Tuning a nanobody against an Asp23/Gls24 family protein

The target was an Asp23/Gls24 family envelope stress response protein from Bacillota: MPSGDTMAQEYVLIQPDHAHLGQIALTKEVFEMIARIACEEEDGVAGLDVGPLKRPVLCKIQDNLLNVHVEVKIKYGSNVSKVCEDLQLKIFQAVLQMTDLKCNLIDIKVAGFAFNAH

The starting binder was a nanobody of 122 residues: EVQLQASGGGLVQAGGSLRLSCAASGSPIDSYETAWYRQSPGKERELVAKSLWGETDYADSVKGRFTISNDAAKNTVDLQMNSLKPEDTAVYYCNAERGVSILTGRPPASVWGQGTQVTVSS

Here is the predicted structure of the unmutated complex.
Amino acid sequence: MPSGDTMAQEYVLIQPDHAHLGQIALTKEVFEMIARIACEEEDGVAGLDVGPLKRPVLCKIQDNLLNVHVEVKIKYGSNVSKVCEDLQLKIFQAVLQMTDLKCNLIDIKVAGFAFNAH
Amino acid sequence: EVQLQASGGGLVQAGGSLRLSCAASGSPIDSYETAWYRQSPGKERELVAKSLWGETDYADSVKGRFTISNDAAKNTVDLQMNSLKPEDTAVYYCNAERGVSILTGRPPASVWGQGTQVTVSS
């Protein structure tokens, strides 16, 4: 049995060998930043669910598979399913366009609603 | 559909330890974000610890004393509680959540176990 130690990777190799010039790798923080920006840009998303003891963006790289988890608040009155679908596609496309990597899983947790009332 | 059963609560003296266990059935617990919450009478339920994909977070009041861990072989999420204090007295609840993902088609979920009482005497 393999060690069962499927190591949590801190990076993904995107060009592991290129004419002996070395390797190119992206850290999981790169993917977390891409996801964070996508959440901030999506119209129906009020924002990430920030606060004490909250981890609104988390990426996991295991066996070169990228999983993305985001926790968001949705603008009150929005269609939650449509906003989540649009956000998932935005994250998927942003990662693909910037890194050529396809996400394995994009998990969206809706923590609640917010609106621009003052 | 995952189902959760919490156990391991009891009465313990201050400074002691307890290990809570949350057994999952119906689905692998590692596919969920897992958490332990607690609730004292008259207070809101508060997050104690959570875990997703090997990343753990703890409330400041328990950091360094409590450890959340998943056991894939037993399909459990456990909370090891050390150096217990009277203010840790509460009903403890385990929770498993996952969001919607159209890439995999899996449904969202938020499931709670039944509470288990922890009482820490001075």
């Amino acid at each position: 049995m393999p060690s069962g130690d499927t190591m949590a990777q801190e990076y993904v190799l995107i060009q592991p060998d290129h004419a002996h010039l070395g390797q190119i790798a992206l850290t999981k923080e790169v993917f977390e930043m891409i996801a964070r920006i996508a959440c901030e840009e999506e119209d129906g998303v009020a924002g990430l669910d920030v606060g004490p003891l909250k981890r609104p963006v988390l990426c996991k790289i295991q066996d070169n598979l990228l999983n993305v988890h985001v926790e968001v608040k949705i603008k009150y009155g929005s269609n939650v399913s449509k906003v989540c679908e649009d956000l998932q596609l935005k994250i998927f496309q942003a990662v693909l366009q910037m890194t050529d990597l396809k996400c394995n899983l994009i998990d969206i947790k809706v923590a609640g609603f917010a609106f621009n009332a003052h | 559909e995952v189902q959760l059963q919490a156990s391991g609560g009891g009465l313990v003296q201050a400074g002691g330890s307890l290990r809570l266990s949350c057994a999952a059935s119906g689905s692998p617990i590692d596919s969920y974000e897992t958490a332990w919450y607690r609730q004292s009478p008259g207070k809101e339920r508060e997050l104690v610890a959570k875990s997703l994909w090997g990343e753990t977070d703890y409330a400041d009041s328990v950091k360094g004393r409590f450890t959340i861990s998943n056991d894939a072989a037993k399909n459990t999420v456990d909370l090891q509680m050390n150096s217990l204090k009277p203010e840790d007295t509460a009903v403890y609840y385990c929770n498993a959540e996952r969001g919607v993902s159209i890439l995999t088609g899996r449904p969202p979920a938020s499931v709670w176990g039944q509470g288990t009482q922890v009482t820490v005497s001075s």

The site on the target took in a helical face (C84, E85, Q88, F92), several strands (L58 to K60, N67 to H69, E71, L105 to K109) and loops (L53 to R55, C103, N104). Residues are numbered sequentially along each chain, not by an antibody scheme. All structures and binding changes were computed, with outcomes reflecting a prediction model's assessment of each interface rather than a measurement.

1. With T104→V in CDR3, the nanobody was expected to bind far more tightly than the starting design. The threonine had only grazed target N104 and L105, whereas valine, similar in shape, settled against L105. Closer contact with that leucine probably helped. This variant became the working design.

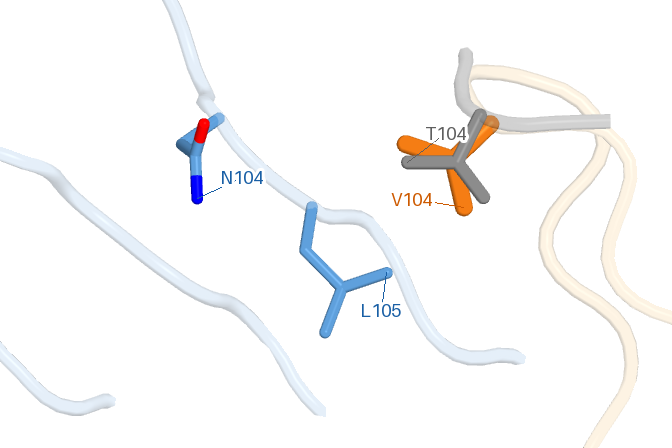
T104→V beside target N104 and L105, with the old side chain gray, the new one orange and target residues blue. The close-ups each come from a single predicted structure, whose polar contacts are dashed; a bond that most other predictions lack is treated as absent in the text.

2. In the L103→V variant, the predicted interaction was greatly weakened. This CDR3 leucine had rested against target F92, C103, N104 and L105, with its backbone hydrogen-bonded to Q88. The shorter valine may have been unable to fill that space, but the variant could not be placed reliably on the target. Leucine stayed.

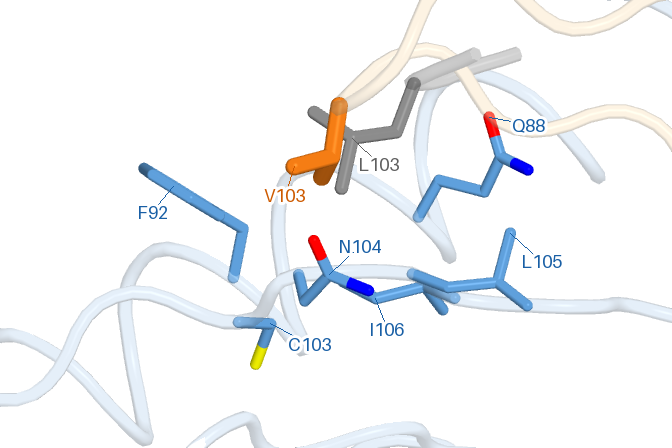
L103→V with target Q88, F92 and C103 to I106.

3. Introduced into the working design, E97→Q in CDR3 produced a large loss in predicted binding. The salt bridge to target K109 became a hydrogen bond, and nearby contacts shifted, with binder V100 leaving target C84. Glutamine is nearly the size of glutamate, so the missing charge was the likely cause. Glutamate was retained.

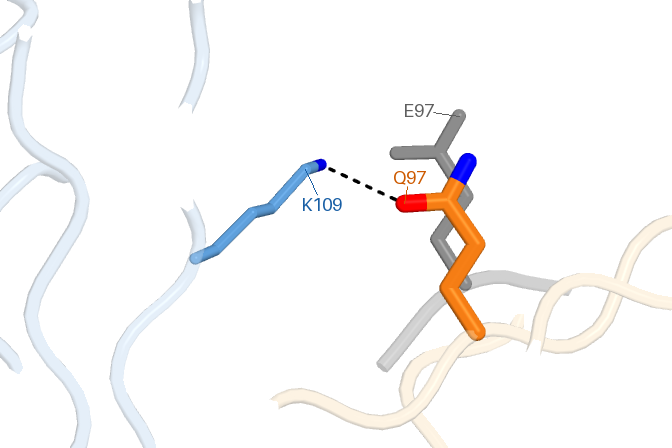
E97→Q beside target K109.

4. In the presence of L103→Y, modelled binding appeared greatly diminished. Tyrosine lay against target Q88, F92 and I106, but gave up leucine's contacts with C103, N104 and L105 and the backbone hydrogen bond to Q88. The ring was probably too bulky to sit as leucine had. The change was dropped.

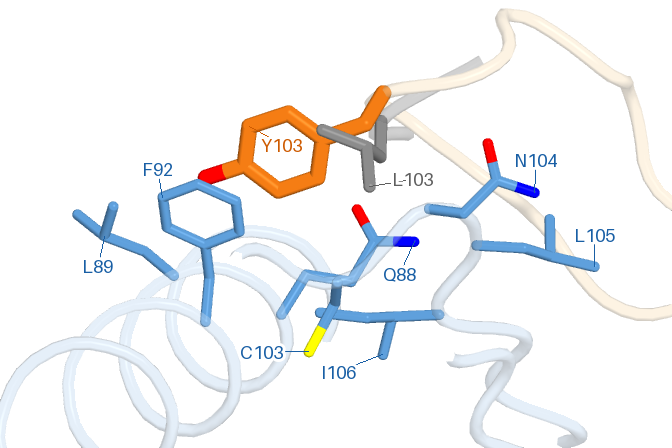
L103→Y among target Q88, L89, F92 and C103 to I106.

5. In predicted binding, the CDR3 variant V100→R was impaired. The backbone hydrogen bond to target I108 survived, but valine's nonpolar contacts with C84 and I108 did not. A long, charged side chain seemed a poor substitute on this hydrophobic spot, and valine stayed.

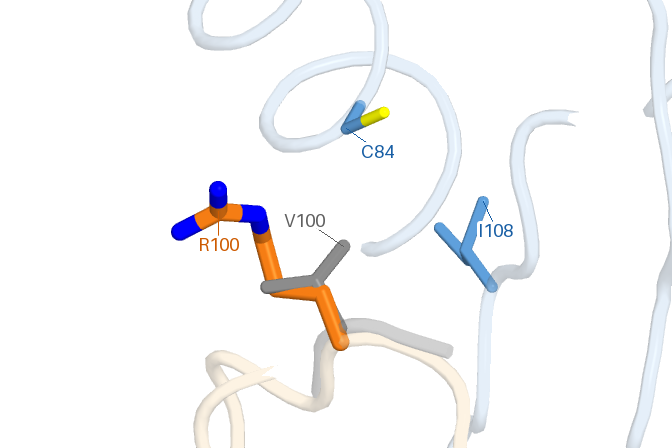
V100→R beside target C84 and I108.

6. The S31→D variant, altered in CDR1, seemed from the prediction to bind more strongly than the working design. Neither serine nor aspartate made lasting contact with the target. Binder R106 gained a contact with target L105, but the local contacts offered no explanation for the improvement. The change was carried forward.

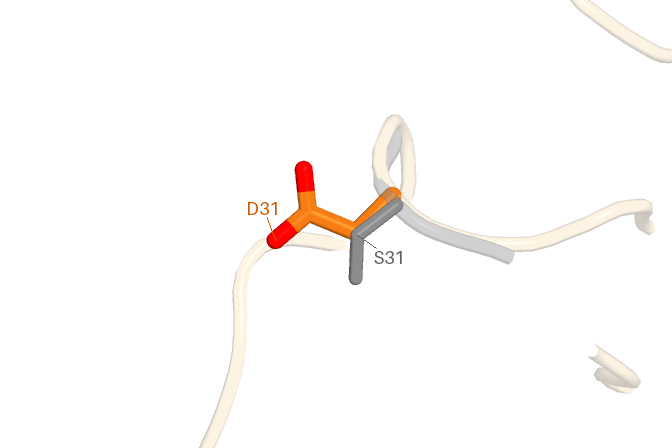
S31→D, with no target residue close enough to be drawn.

7. The L103→P variant was expected to bind far more weakly than the working design. Leucine had been touching target F92, C103, L105 and I106, and with proline no dependable binding arrangement emerged. Proline has little reach and constrains the backbone, either of which could have disturbed the loop. It was discarded.

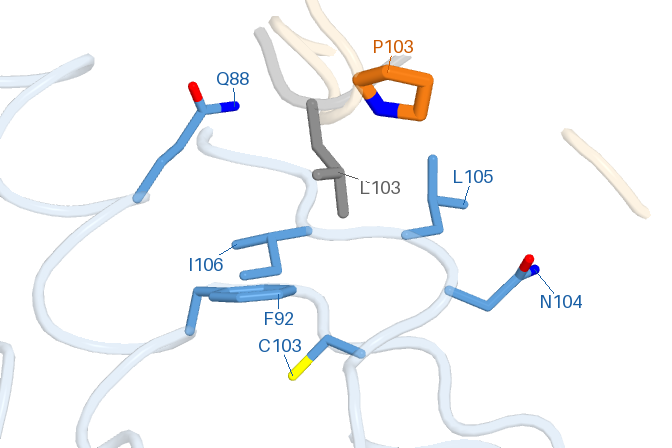
L103→P with target Q88, F92 and C103 to I106.

8. In the CDR2 variant E55→W, the computed interaction was strengthened. Glutamate had formed salt bridges with target K28 and R55 and touched L58. Tryptophan spread across L53, K54, R55 and L58, while binder D57 traded its salt bridge to R55 for contact with L53. Covering the leucines and the hydrocarbon stems of the basic residues apparently outweighed the lost charge pairs. Tryptophan joined the working design.

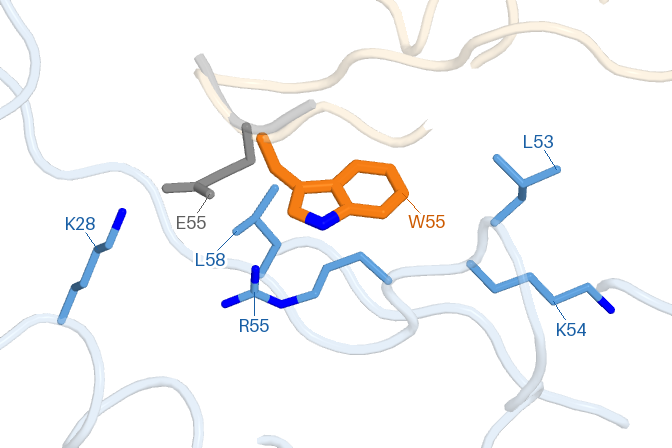
E55→W with target K28, L53, K54, R55 and L58.

9. Placed in CDR2 of the working design, L52→F produced no net change in predicted binding. Both side chains lay against target L58 and H69, although binder L103 lost touch with target I106. The position seemed to accept a larger hydrophobic group without profiting from it, so leucine remained.

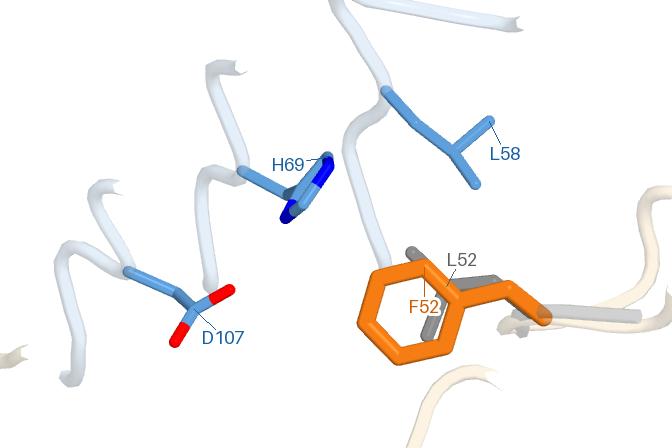
L52→F near target L58, H69 and D107.

10. With L103→F present, modelled binding appeared diminished, though less severely than with tyrosine. Phenylalanine likewise met target Q88, F92 and I106, while losing C103, L105 and the backbone hydrogen bond to Q88. Since a ring without the hydroxyl also fell short, shape probably mattered as well as hydrophobicity. Leucine was kept.

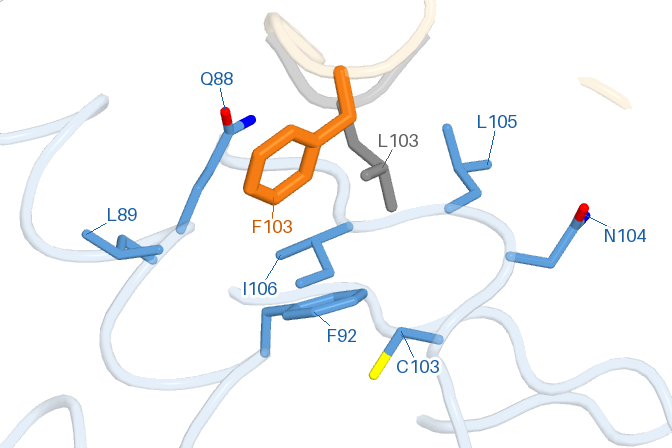
L103→F among target Q88, L89, F92 and C103 to I106.

11. As for predicted binding, the V100→A variant was impaired. Alanine kept the backbone hydrogen bond to target I108 but no longer reached C84, and binder L103 lost contact with target C103. Arginine had also given up C84, suggesting that the backbone bond needed the support of a well-fitting side chain. Valine remained.

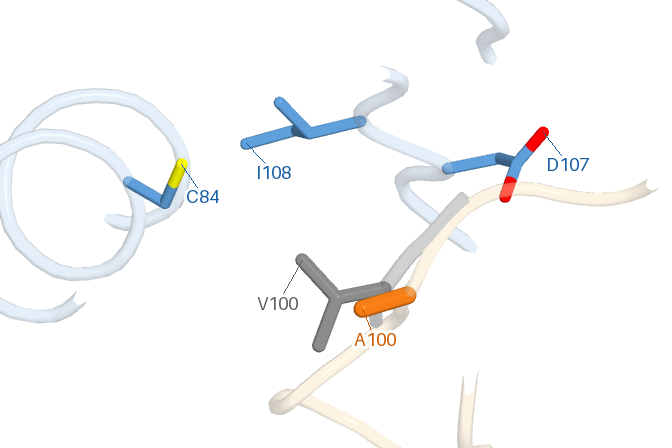
V100→A near target C84, D107 and I108.

12. In the prediction, the CDR3 variant G99→R seemed to bind far less strongly than the working design. Glycine's backbone had been hydrogen-bonded to target D107, and the arginine variant could not be positioned with any certainty. There may have been no room for a large side chain so close to the target strand. Glycine stayed.

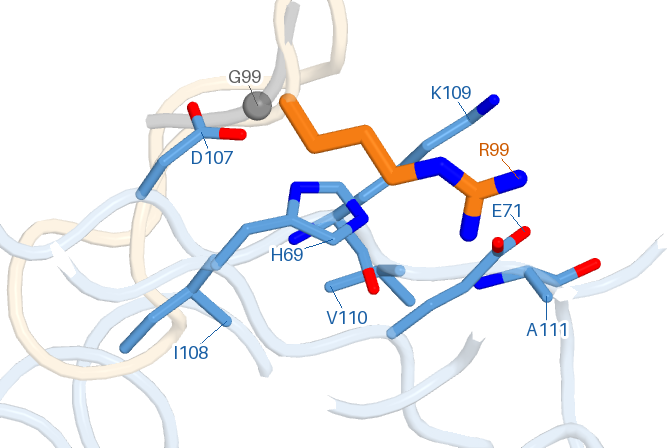
G99→R laid onto the earlier design's pose, with target H69, E71 and D107 to A111.

13. With K50→R in CDR2, the nanobody was expected to bind far more weakly. Lysine had already sat near the like charge of target K109. Arginine gained a salt bridge to E71, but lay close to both K54 and K109. Binder L47 and W55 also parted from target L53, and V100 from C84. Added repulsion and looser packing probably cost more than the bridge supplied, and the change was rejected.

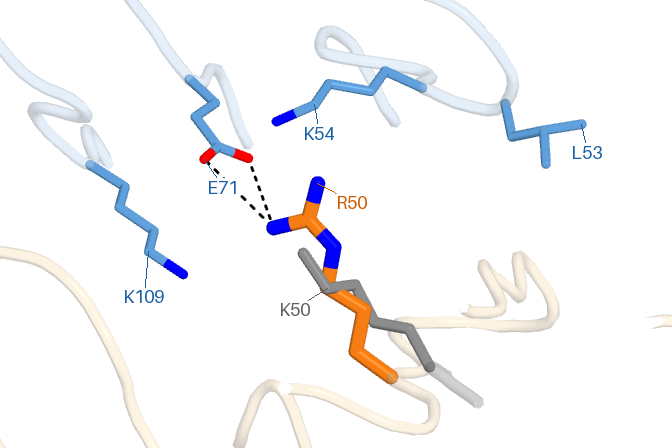
K50→R with target L53, K54, E71 and K109.

14. In the CDR2 variant Y58→F, the predicted interaction was essentially preserved. Either ring only brushed target L53, so the hydroxyl seemed to matter little. Elsewhere, binder D30 gained a salt bridge to target K60, and binder L103 lost contact with I106. Tyrosine was retained.

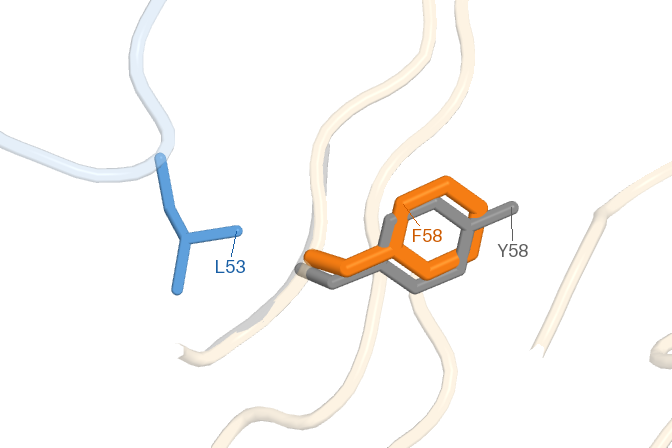
Y58→F near target L53.

15. Introduced into the working design, V104→N produced no net change in computed binding. Asparagine kept the contact with target L105 and added a hydrogen bond to the backbone of target N104. Read alongside round 1, this suggested that contact with L105 mattered more than a strictly nonpolar side chain. Valine stayed.

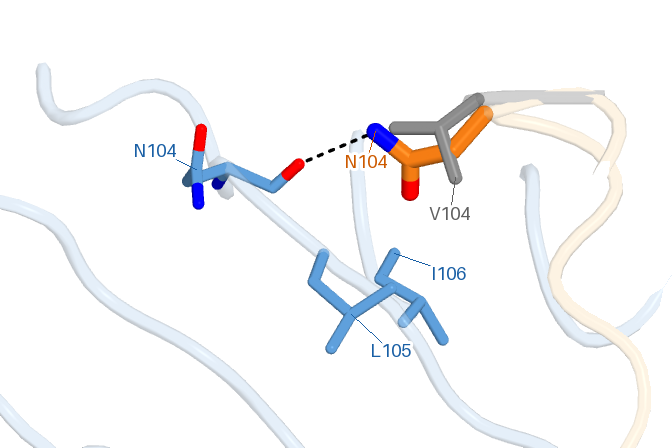
V104→N beside target N104, L105 and I106.

16. In the presence of R106→K in CDR3, modelled binding appeared diminished. Arginine had lain against target L105 and formed a salt bridge with D107, whereas lysine held no stable contact. The charge was the same, so arginine's reach and broad guanidinium group probably made the difference. Arginine was kept.

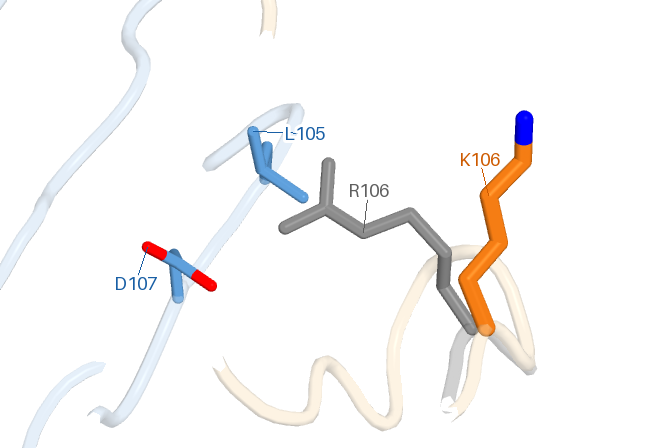
R106→K near target L105 and D107.

The best design overall combined T104→V, S31→D and E55→W. It had a confidently modelled interface and was predicted to bind far better than the starting nanobody.

Its sequence was: EVQLQASGGGLVQAGGSLRLSCAASGSPIDDYETAWYRQSPGKERELVAKSLWGWTDYADSVKGRFTISNDAAKNTVDLQMNSLKPEDTAVYYCNAERGVSILVGRPPASVWGQGTQVTVSS

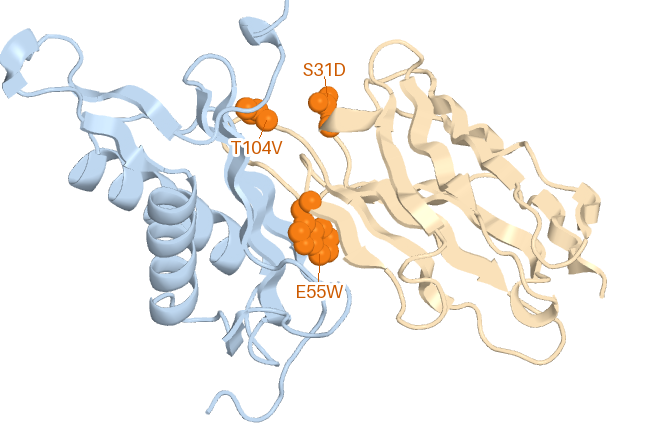
The final complex, with the target pale blue, the binder pale orange and the side chains that differ from the start as orange spheres.

The predictions favored a CDR3 fitted closely to the target's I106 to I108 strand and neighboring helix, held by hydrogen bonds from binder G99 to I102 and from L103. They called for glycine at binder position 99, valine at 100 against C84, and leucine at 103 against F92, C103, L105 and I106. Position 104 did best with valine or asparagine touching target L105. Binder E97 and R106 supplied the preferred charged partners for target K109 and D107.

In CDR2, the predictions favored tryptophan at 55 over target L53 to R55 and L58, with leucine or phenylalanine at 52. Binder W53 also made broad contact, but was never varied. Aspartate at 31 was favored for reasons that remained unclear. The changes to avoid were rings or shorter side chains at 103, arginine at 50, 99 or 100, alanine at 100, loss of the charge at 97 and lysine at 106.